# Fitting a minibinder to the RRM domain of yeast Rrt5

The surface covered by this binder consists of β-strands and their adjoining loops on the RNA recognition motif (RRM) of *Saccharomyces cerevisiae* Regulator of rDNA transcription protein 5. It mixes aromatic and aliphatic side chains with polar groups, lysines and arginines. The binder, 75 residues long, meets it mainly through helices 1 and 3.

Target sequence: TTVYISNLPFTASERDLHAFLNNYGASSVLIPTQTVRRFSKRHNSNPRKPLGIAFAQFANNTLALKAIQDLNGTVFQNQKLFLKLHVP

Starting binder: SALERERYRYIVRLLYRFHYLVLNGGRVPDDFPPPIDDSMDSEAGARRAADRLAASLDPHSAQNMRRYAESLFND

Backbone model:
């Protein structure tokens, strides 16, 4: 079962987010990144930047729903996170 | 302005990829072409395309992508 997380701090690591979710039984966490095109020639590389979202895996729907119930709208690293079930 | 047109065209690419990532649970195919066409040759056309893609997102995802795009332009 997958939980979709938005409004994640751009500085958050998968390790820190997984630790935040560990008490709810998250088995893995993915923070998608992409290489971005610069609009300024001042920069000498195209950095990889996280999108500010994440996907967390839970063993079952019950664990995922408990995490959403308790953590949606709560603060992580000074930003309010939004959590919902991922629906493919 | 040409600068604003390119900003909107880039937002279209970001939103399209974002939609794909959300629909596929973070999975992205190796060959992921952006949906850019001639309608985006003007600022107004590019803005309309970006607005359409943003409107199809839930409010939190839309806010997230706006925040992300702004962080890139202020680099």
């Amino acid at each position: 079962t997958t939980v979709y997380i938005s409004n994640l701090p751009f500085t958050a690591s998968e390790r820190d987010l997984h630790a935040f979710l560990n008490n709810y039984g998250a088995s893995s966490v993915l923070i998608p990144t992409q290489t971005v095109r610069r609009f300024s020639k001042r920069h000498n590389s195209n950095p990889r930047k996280p999108l500010g979202i994440a996907f967390a895996q839970f063993a079952n729907n019950t664990l995922a729903l408990k995490a959403i119930q308790d953590l949606n709208g709560t603060v992580f690293q000074n930003q309010k996170l939004f959590l919902k079930l991922h629906v493919p | 302005s040409a600068l604003e047109r390119e900003r909107y065209r880039y937002i279209v690419r970001l939103l399209y990829r974002f939609h794909y990532l959300v629909l596929n649970g973070g999975r992205v195919p190796d060959d992921f072409p952006p949906p850019i066409d001639d309608s985006m040759d003007s600022e107004a056309g590019a803005r309309r395309a970006a607005d359409r893609l943003a409107a199809s997102l839930d409010p939190h995802s839309a806010q997230n992508m706006r925040r992300y795009a702004e962080s890139l332009f202020n680099d």

All structures and changes in binding described here come from computation, not measurement. Replacements are always in the binder, and each mutant is built on and compared with the incumbent, the best design up to that point.

## 1. p.Ser61Trp + p.Phe73Asn

In helix 3, Ser61 hydrogen-bonds to target Tyr4, while Phe73 lies against target Phe39. Predicted affinity falls, and the starting design remains the incumbent. The mutant cannot be placed reliably on the target. Tryptophan may crowd a site suited to a small hydroxyl, or asparagine may forfeit a useful aromatic contact; the pair does not separate these possibilities.

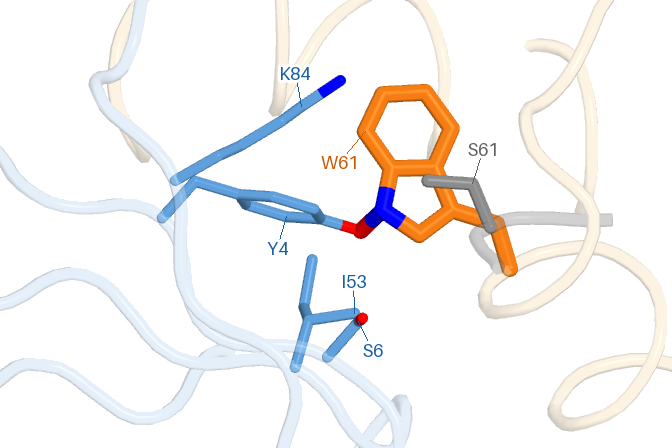
The p.Ser61Trp site with target Tyr4, Ser6, Ile53 and Lys84, showing the old side chain in gray, the new in orange and target residues in blue. In every panel, a dashed line is a polar contact in that particular model; a bond that most other predictions lack is treated as absent in the text.

## 2. p.Tyr10Trp + p.Ser71Ala

Binder Tyr10, in helix 1, hydrogen-bonds to the backbone of target Arg37 and rests against Arg37 and Phe39. Ser71 touches target Phe10. The mutant scores level with the incumbent and is set aside. Tryptophan keeps the backbone bond and contacts target Arg38 and Phe39, while alanine still reaches Phe10, so the old roles appear largely preserved.

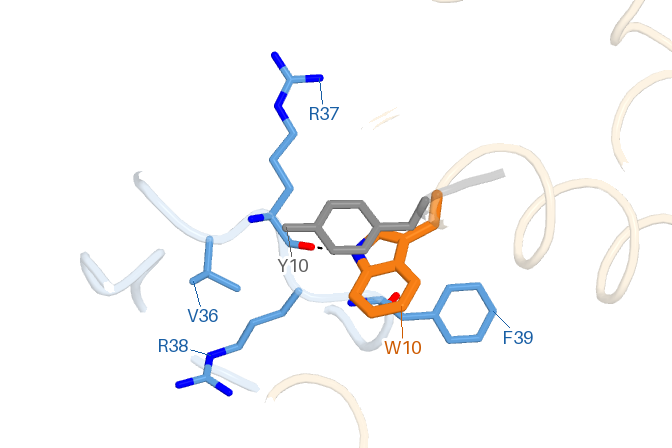
The p.Tyr10Trp replacement beside target Val36, Arg37, Arg38 and Phe39.

## 3. p.Phe18Glu

Phe18, in helix 1, makes a hydrophobic contact with target Ile53. The replacement is expected to reduce affinity sharply and is discarded. No dependable bound arrangement emerges. A carboxylate against an aliphatic side chain would give up water without gaining a polar partner, which probably explains the loss.

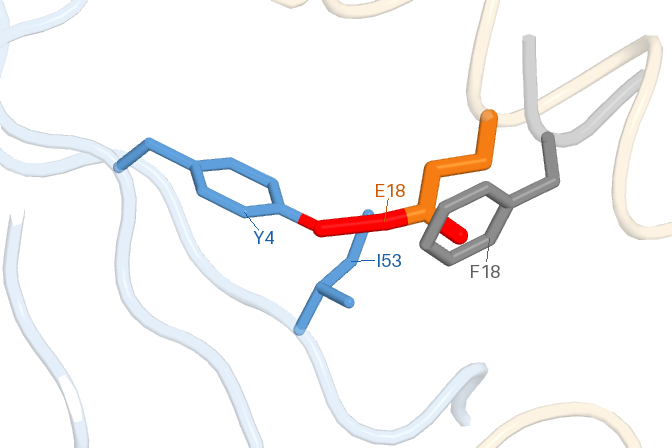
The p.Phe18Glu replacement with target Tyr4 and Ile53.

## 4. p.Leu3Glu

Leu3, near the start of helix 1, has no consistent contact with the target. The replacement is predicted to be harmless, but offers no reason to change the incumbent. Glutamate only grazes target Phe39. Binder Glu6 and Arg7 settle against that ring while Phe18 and Leu21 lose contacts farther along the helix, so gains and losses may cancel.

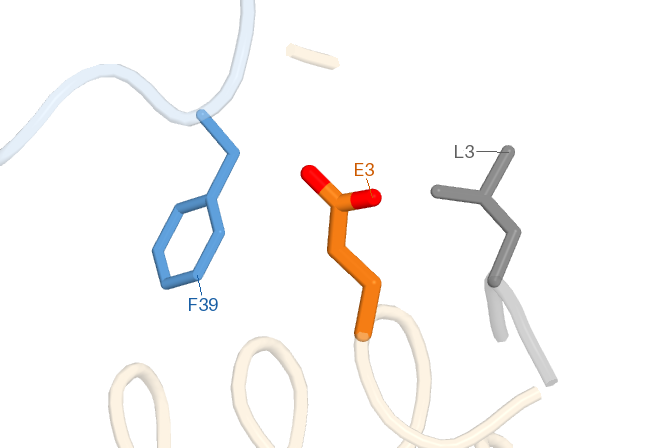
The p.Leu3Glu replacement near target Phe39, with the old binder superimposed on the new pose.

## 5. p.Asp58Asn

Asp58, in a binder loop, forms a salt bridge with target Lys84. The mutant comes out far behind in the prediction and is dropped. Its position on the target is uncertain. Because asparagine has nearly the shape of aspartate but no charge, the ion pair is the likeliest thing missed.

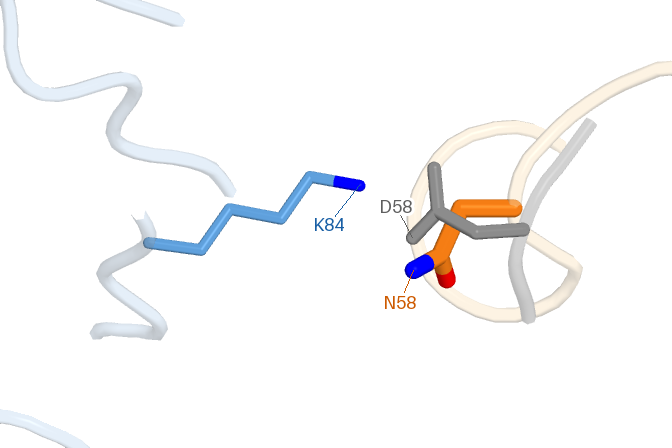
The p.Asp58Asn replacement opposite target Lys84, with the mutant superimposed on the earlier design's pose.

## 6. p.Glu6His

Glu6, in helix 1, makes only glancing contact with target Arg37 and Phe39. Predicted affinity holds steady, and the incumbent stays. Histidine hydrogen-bonds to Arg37 and leans on Phe39, but binder Arg67 and Tyr68 each give up some contact elsewhere. New local interactions need not improve the interface as a whole.

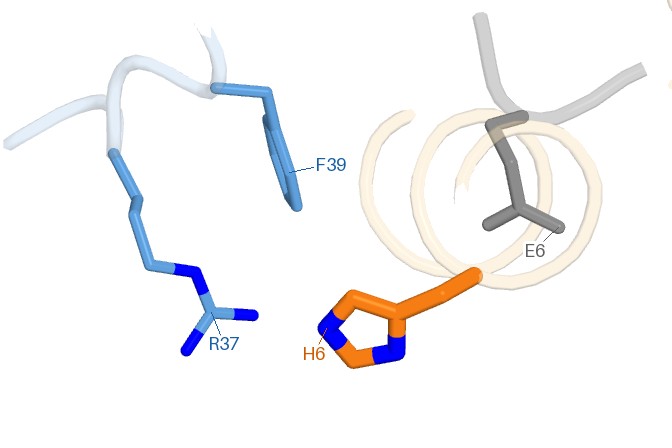
The p.Glu6His replacement with target Arg37 and Phe39, the old binder overlaid on the new pose.

## 7. p.Leu21Ser

Leu21, in helix 1, presses against target Pro32 and Leu51. Predicted affinity rises steeply, and this mutant becomes the incumbent. Serine merely brushes target Pro32, Leu51, Ile53 and Phe55. At the helix's other end, binder Leu3, Glu6 and Arg7 now meet target Phe39, although Arg17 and Phe18 lose some packing. Removing bulk may let the helix seat more comfortably, but the contacts alone do not explain so large a gain.

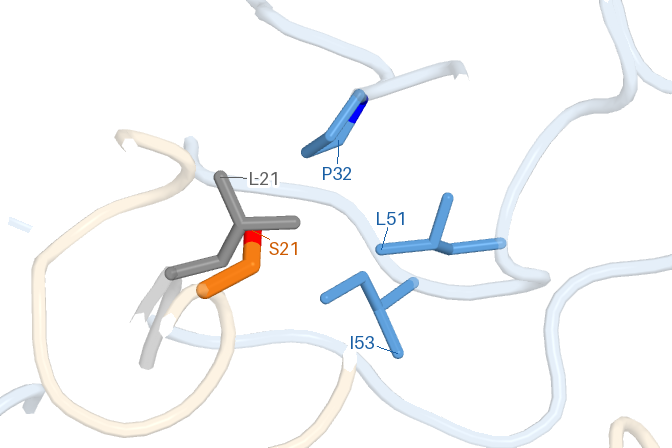
The p.Leu21Ser replacement among target Pro32, Leu51 and Ile53.

## 8. p.Leu14Gly + p.His60Asn

Leu14 lies against target Gln34 and Val36 and makes a backbone hydrogen bond with Gln34. His60 touches target Phe82. The mutant scores far below the incumbent and is rejected. Glycine retains the hydrogen bond but loses the side-chain packing, whereas asparagine still contacts Phe82. Glycine, which also tends to destabilize helices, is the stronger suspect, though neither replacement is tested alone.

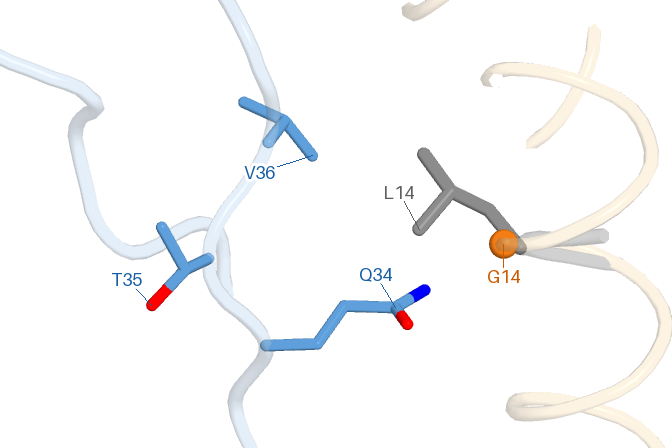
The p.Leu14Gly replacement beside target Gln34, Thr35 and Val36.

## 9. p.Glu6Asp + p.Leu23Met

In the current incumbent, Glu6 forms a salt bridge with target Arg37 and contacts Phe39. Leu23 skims target His86 and Pro88. Together the replacements are predicted to be harmful, and neither is kept. Aspartate loses the bridge and scarcely reaches Phe39; methionine only grazes His86. The shorter acid may lack the necessary reach, but methionine could share the responsibility.

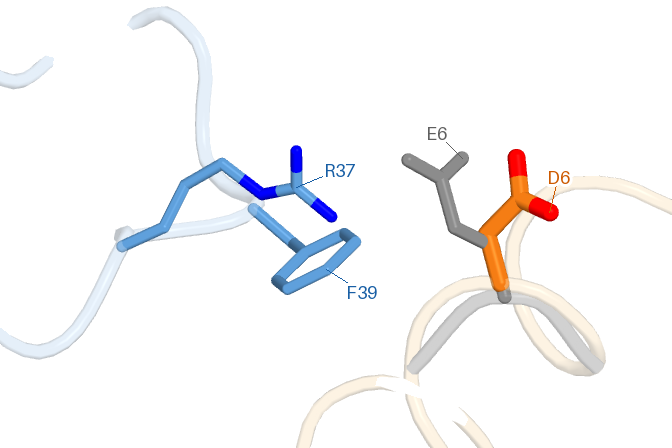
The p.Glu6Asp replacement with target Arg37 and Phe39.

## 10. p.Leu3Val

Leu3 now rests on target Phe39. Affinity is expected to change little, so leucine stays. The shorter valine makes only marginal contact with the ring, suggesting that this peripheral interaction contributes little.

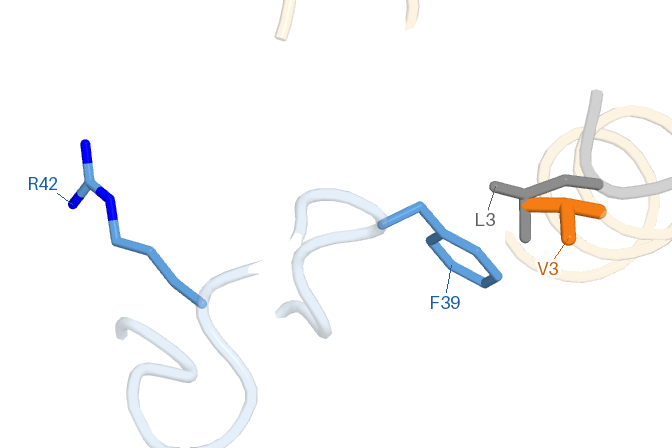
The p.Leu3Val replacement near target Phe39 and Arg42.

## 11. p.Leu3Phe + p.Val22Leu

Both sites in helix 1 face aromatic rings: Leu3 meets target Phe39, and Val22 meets target Tyr4. The mutant comes out behind in the prediction and is not retained. Both contacts survive, and binder Leu22 and Asn64 additionally reach target Ile53. The contacts offer no clear explanation, although either larger side chain could disturb the seating of the helix.

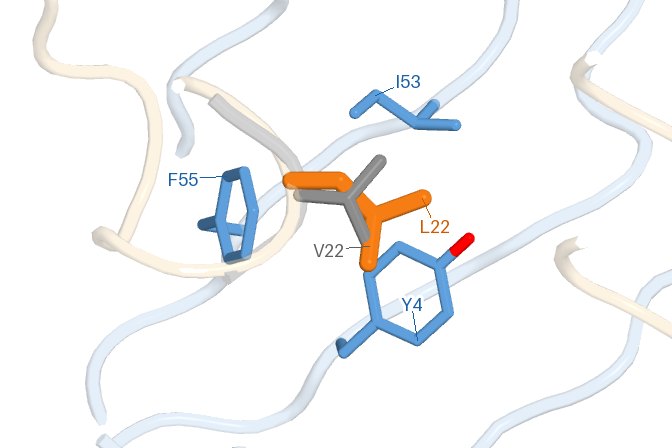
The p.Val22Leu replacement with target Tyr4, Ile53 and Phe55.

## 12. p.Ser71Glu

Ser71, in helix 3, lightly touches target Phe10 and Lys49. The mutant scores about even with the incumbent, which stands. Glutamate lies against Phe10 without forming a salt bridge to Lys49, and binder Asn64 loses its hydrogen bond to the backbone of target Asn7. Position 71 appears tolerant of both size and charge.

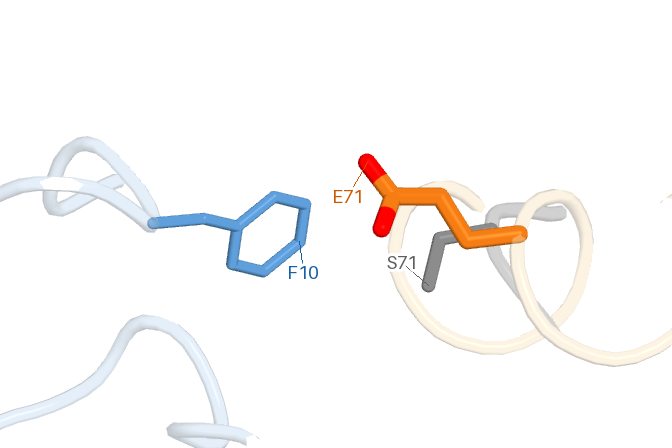
The p.Ser71Glu replacement beside target Phe10.

## 13. p.Leu3Tyr + p.Arg7Lys

Leu3 and Arg7 both contact target Phe39. This pair is expected to reduce affinity and is left behind. Tyrosine and lysine still reach the ring, but the distant salt bridge between binder Asp75 and target Arg38 disappears. Both mutants with an aromatic residue at position 3 fare worse in the prediction, yet each carries a second replacement, so the cause remains open.

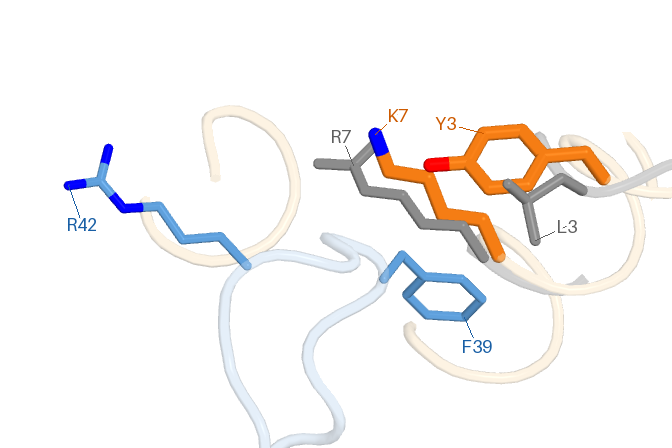
The p.Leu3Tyr + p.Arg7Lys replacements near target Phe39 and Arg42.

## 14. p.Asn64Asp

Asn64, in helix 3, hydrogen-bonds to the backbone of target Asn7. The replacement is expected to enhance affinity greatly, and the mutant takes over as incumbent, carrying Ser21 with it. Aspartate keeps that bond, adds hydrogen bonds to target Tyr4 and Ser6, and fits against Ser6 and Ile53. Binder Ser61 loses its contact with Tyr4. A carboxylate is a strong acceptor for hydroxyl groups, which plausibly accounts for the gain from so small a change in shape.

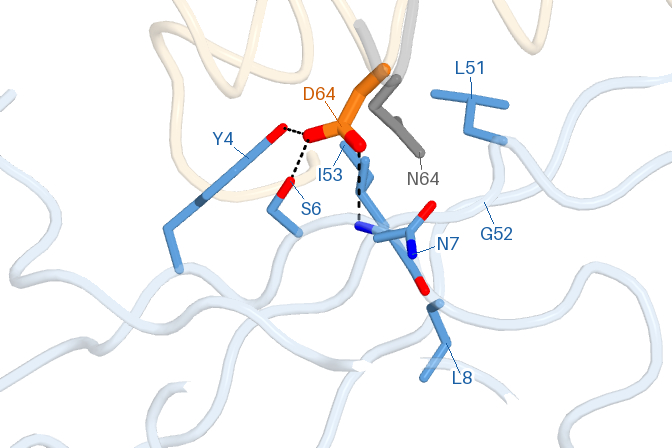
The p.Asn64Asp replacement with target Tyr4, Ser6, Asn7, Leu8, Leu51, Gly52 and Ile53.

## 15. p.Tyr10Glu + p.Asp41Leu

Binder Tyr10 hydrogen-bonds to the backbone of target Thr35 and Arg37 and lies against Val36, Arg37 and Phe39. Asp41, in a binder loop, has no regular target partner. The pair is predicted to be helpful, and both enter the new incumbent.

Glutamate retains the Arg37 backbone bond and the packing with Arg37 and Phe39, and takes over the salt bridge to Arg37 from binder Glu6. Binder Arg13 also comes against Arg37, despite their like charges. Leu41 makes no steady target contact. The new ion pair is an attractive explanation, but an indirect effect of leucine cannot be excluded.

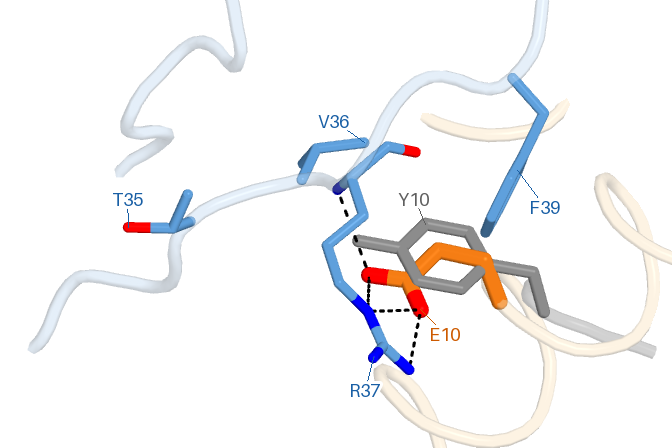
The p.Tyr10Glu replacement beside target Thr35, Val36, Arg37 and Phe39.

## 16. p.Leu3Ile + p.Ser21Val

Leu3 contacts target Phe39, while Ser21 sits just within reach of target Pro32, Leu51 and Phe55. Predicted affinity is essentially unchanged, and the incumbent is kept. Isoleucine makes lighter contact with Phe39, whereas valine nestles against the residues that serine only brushes. Unless the two effects cancel, this suggests that the advantage at position 21 lies in being smaller than leucine, with polarity mattering less.

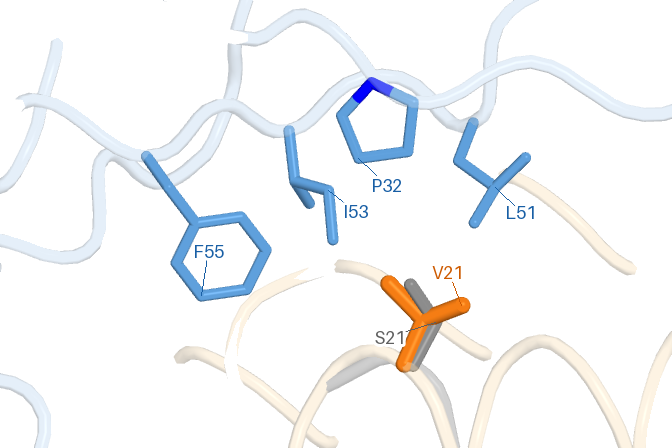
The p.Ser21Val replacement among target Pro32, Leu51, Ile53 and Phe55.

## 17. p.Glu10Leu

Binder Glu10 engages target Arg37 through a salt bridge and a bond to its backbone, and lies against both Arg37 and Phe39. Predicted affinity falls, so glutamate stays. Leucine preserves the packing but loses both polar interactions, and binder Arg13 withdraws from Arg37. Hydrophobic contact alone seems insufficient here. Tyrosine, tryptophan and glutamate all supply the backbone hydrogen bond that leucine lacks.

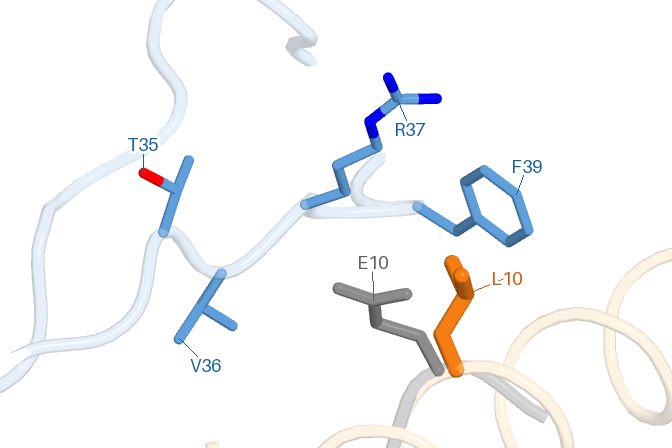
The p.Glu10Leu replacement with target Thr35, Val36, Arg37 and Phe39.

## The resulting design

The best design is mutant 15, which carries p.Tyr10Glu + p.Leu21Ser + p.Asp41Leu + p.Asn64Asp. It scores far above the starting binder in the prediction, and its interface is modelled with confidence.

Final binder: SALERERYREIVRLLYRFHYSVLNGGRVPDDFPPPIDDSMLSEAGARRAADRLAASLDPHSAQDMRRYAESLFND

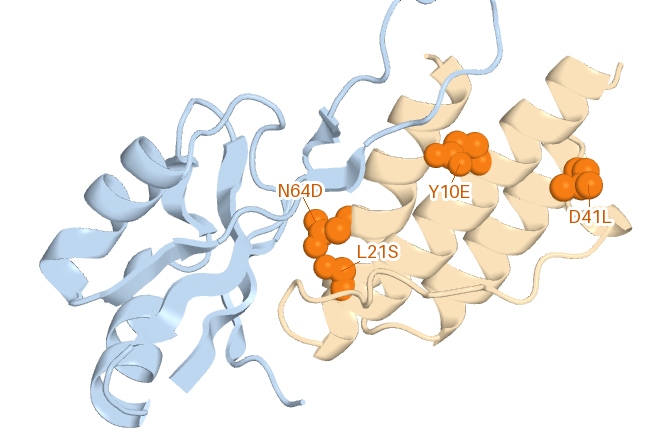
The final complex, with the target in pale blue, the binder in pale orange and side chains that differ from the start as orange spheres.

## What this target wants from a binder

The predictions favor well-placed acids: binder Asp64 beside the hydroxyls of target Tyr4 and Ser6, Asp58 opposite target Lys84, and Glu10 against target Arg37. Each outperforms an uncharged alternative in a single replacement. Charge alone appears insufficient, since glutamate at binder position 3 or 71 brings no predicted gain.

Between these polar anchors, the predictions favor Phe18 against target Leu51 and Ile53 and, less certainly, Leu14 against target Gln34 and Val36. Binder position 21 does best with a small side chain, serine or probably valine, facing target Pro32 and Leu51. Binder Arg67 and Tyr68 also contribute modelled contacts, but their importance is untested.

The clearest things to avoid are an acid at position 18, loss of charge at 58, leucine at 10 or 21, and a return to asparagine at 64. Glycine at 14, tryptophan at 61, and larger residues at 3 or 22 also warrant caution, although the predictions against them come only from paired replacements.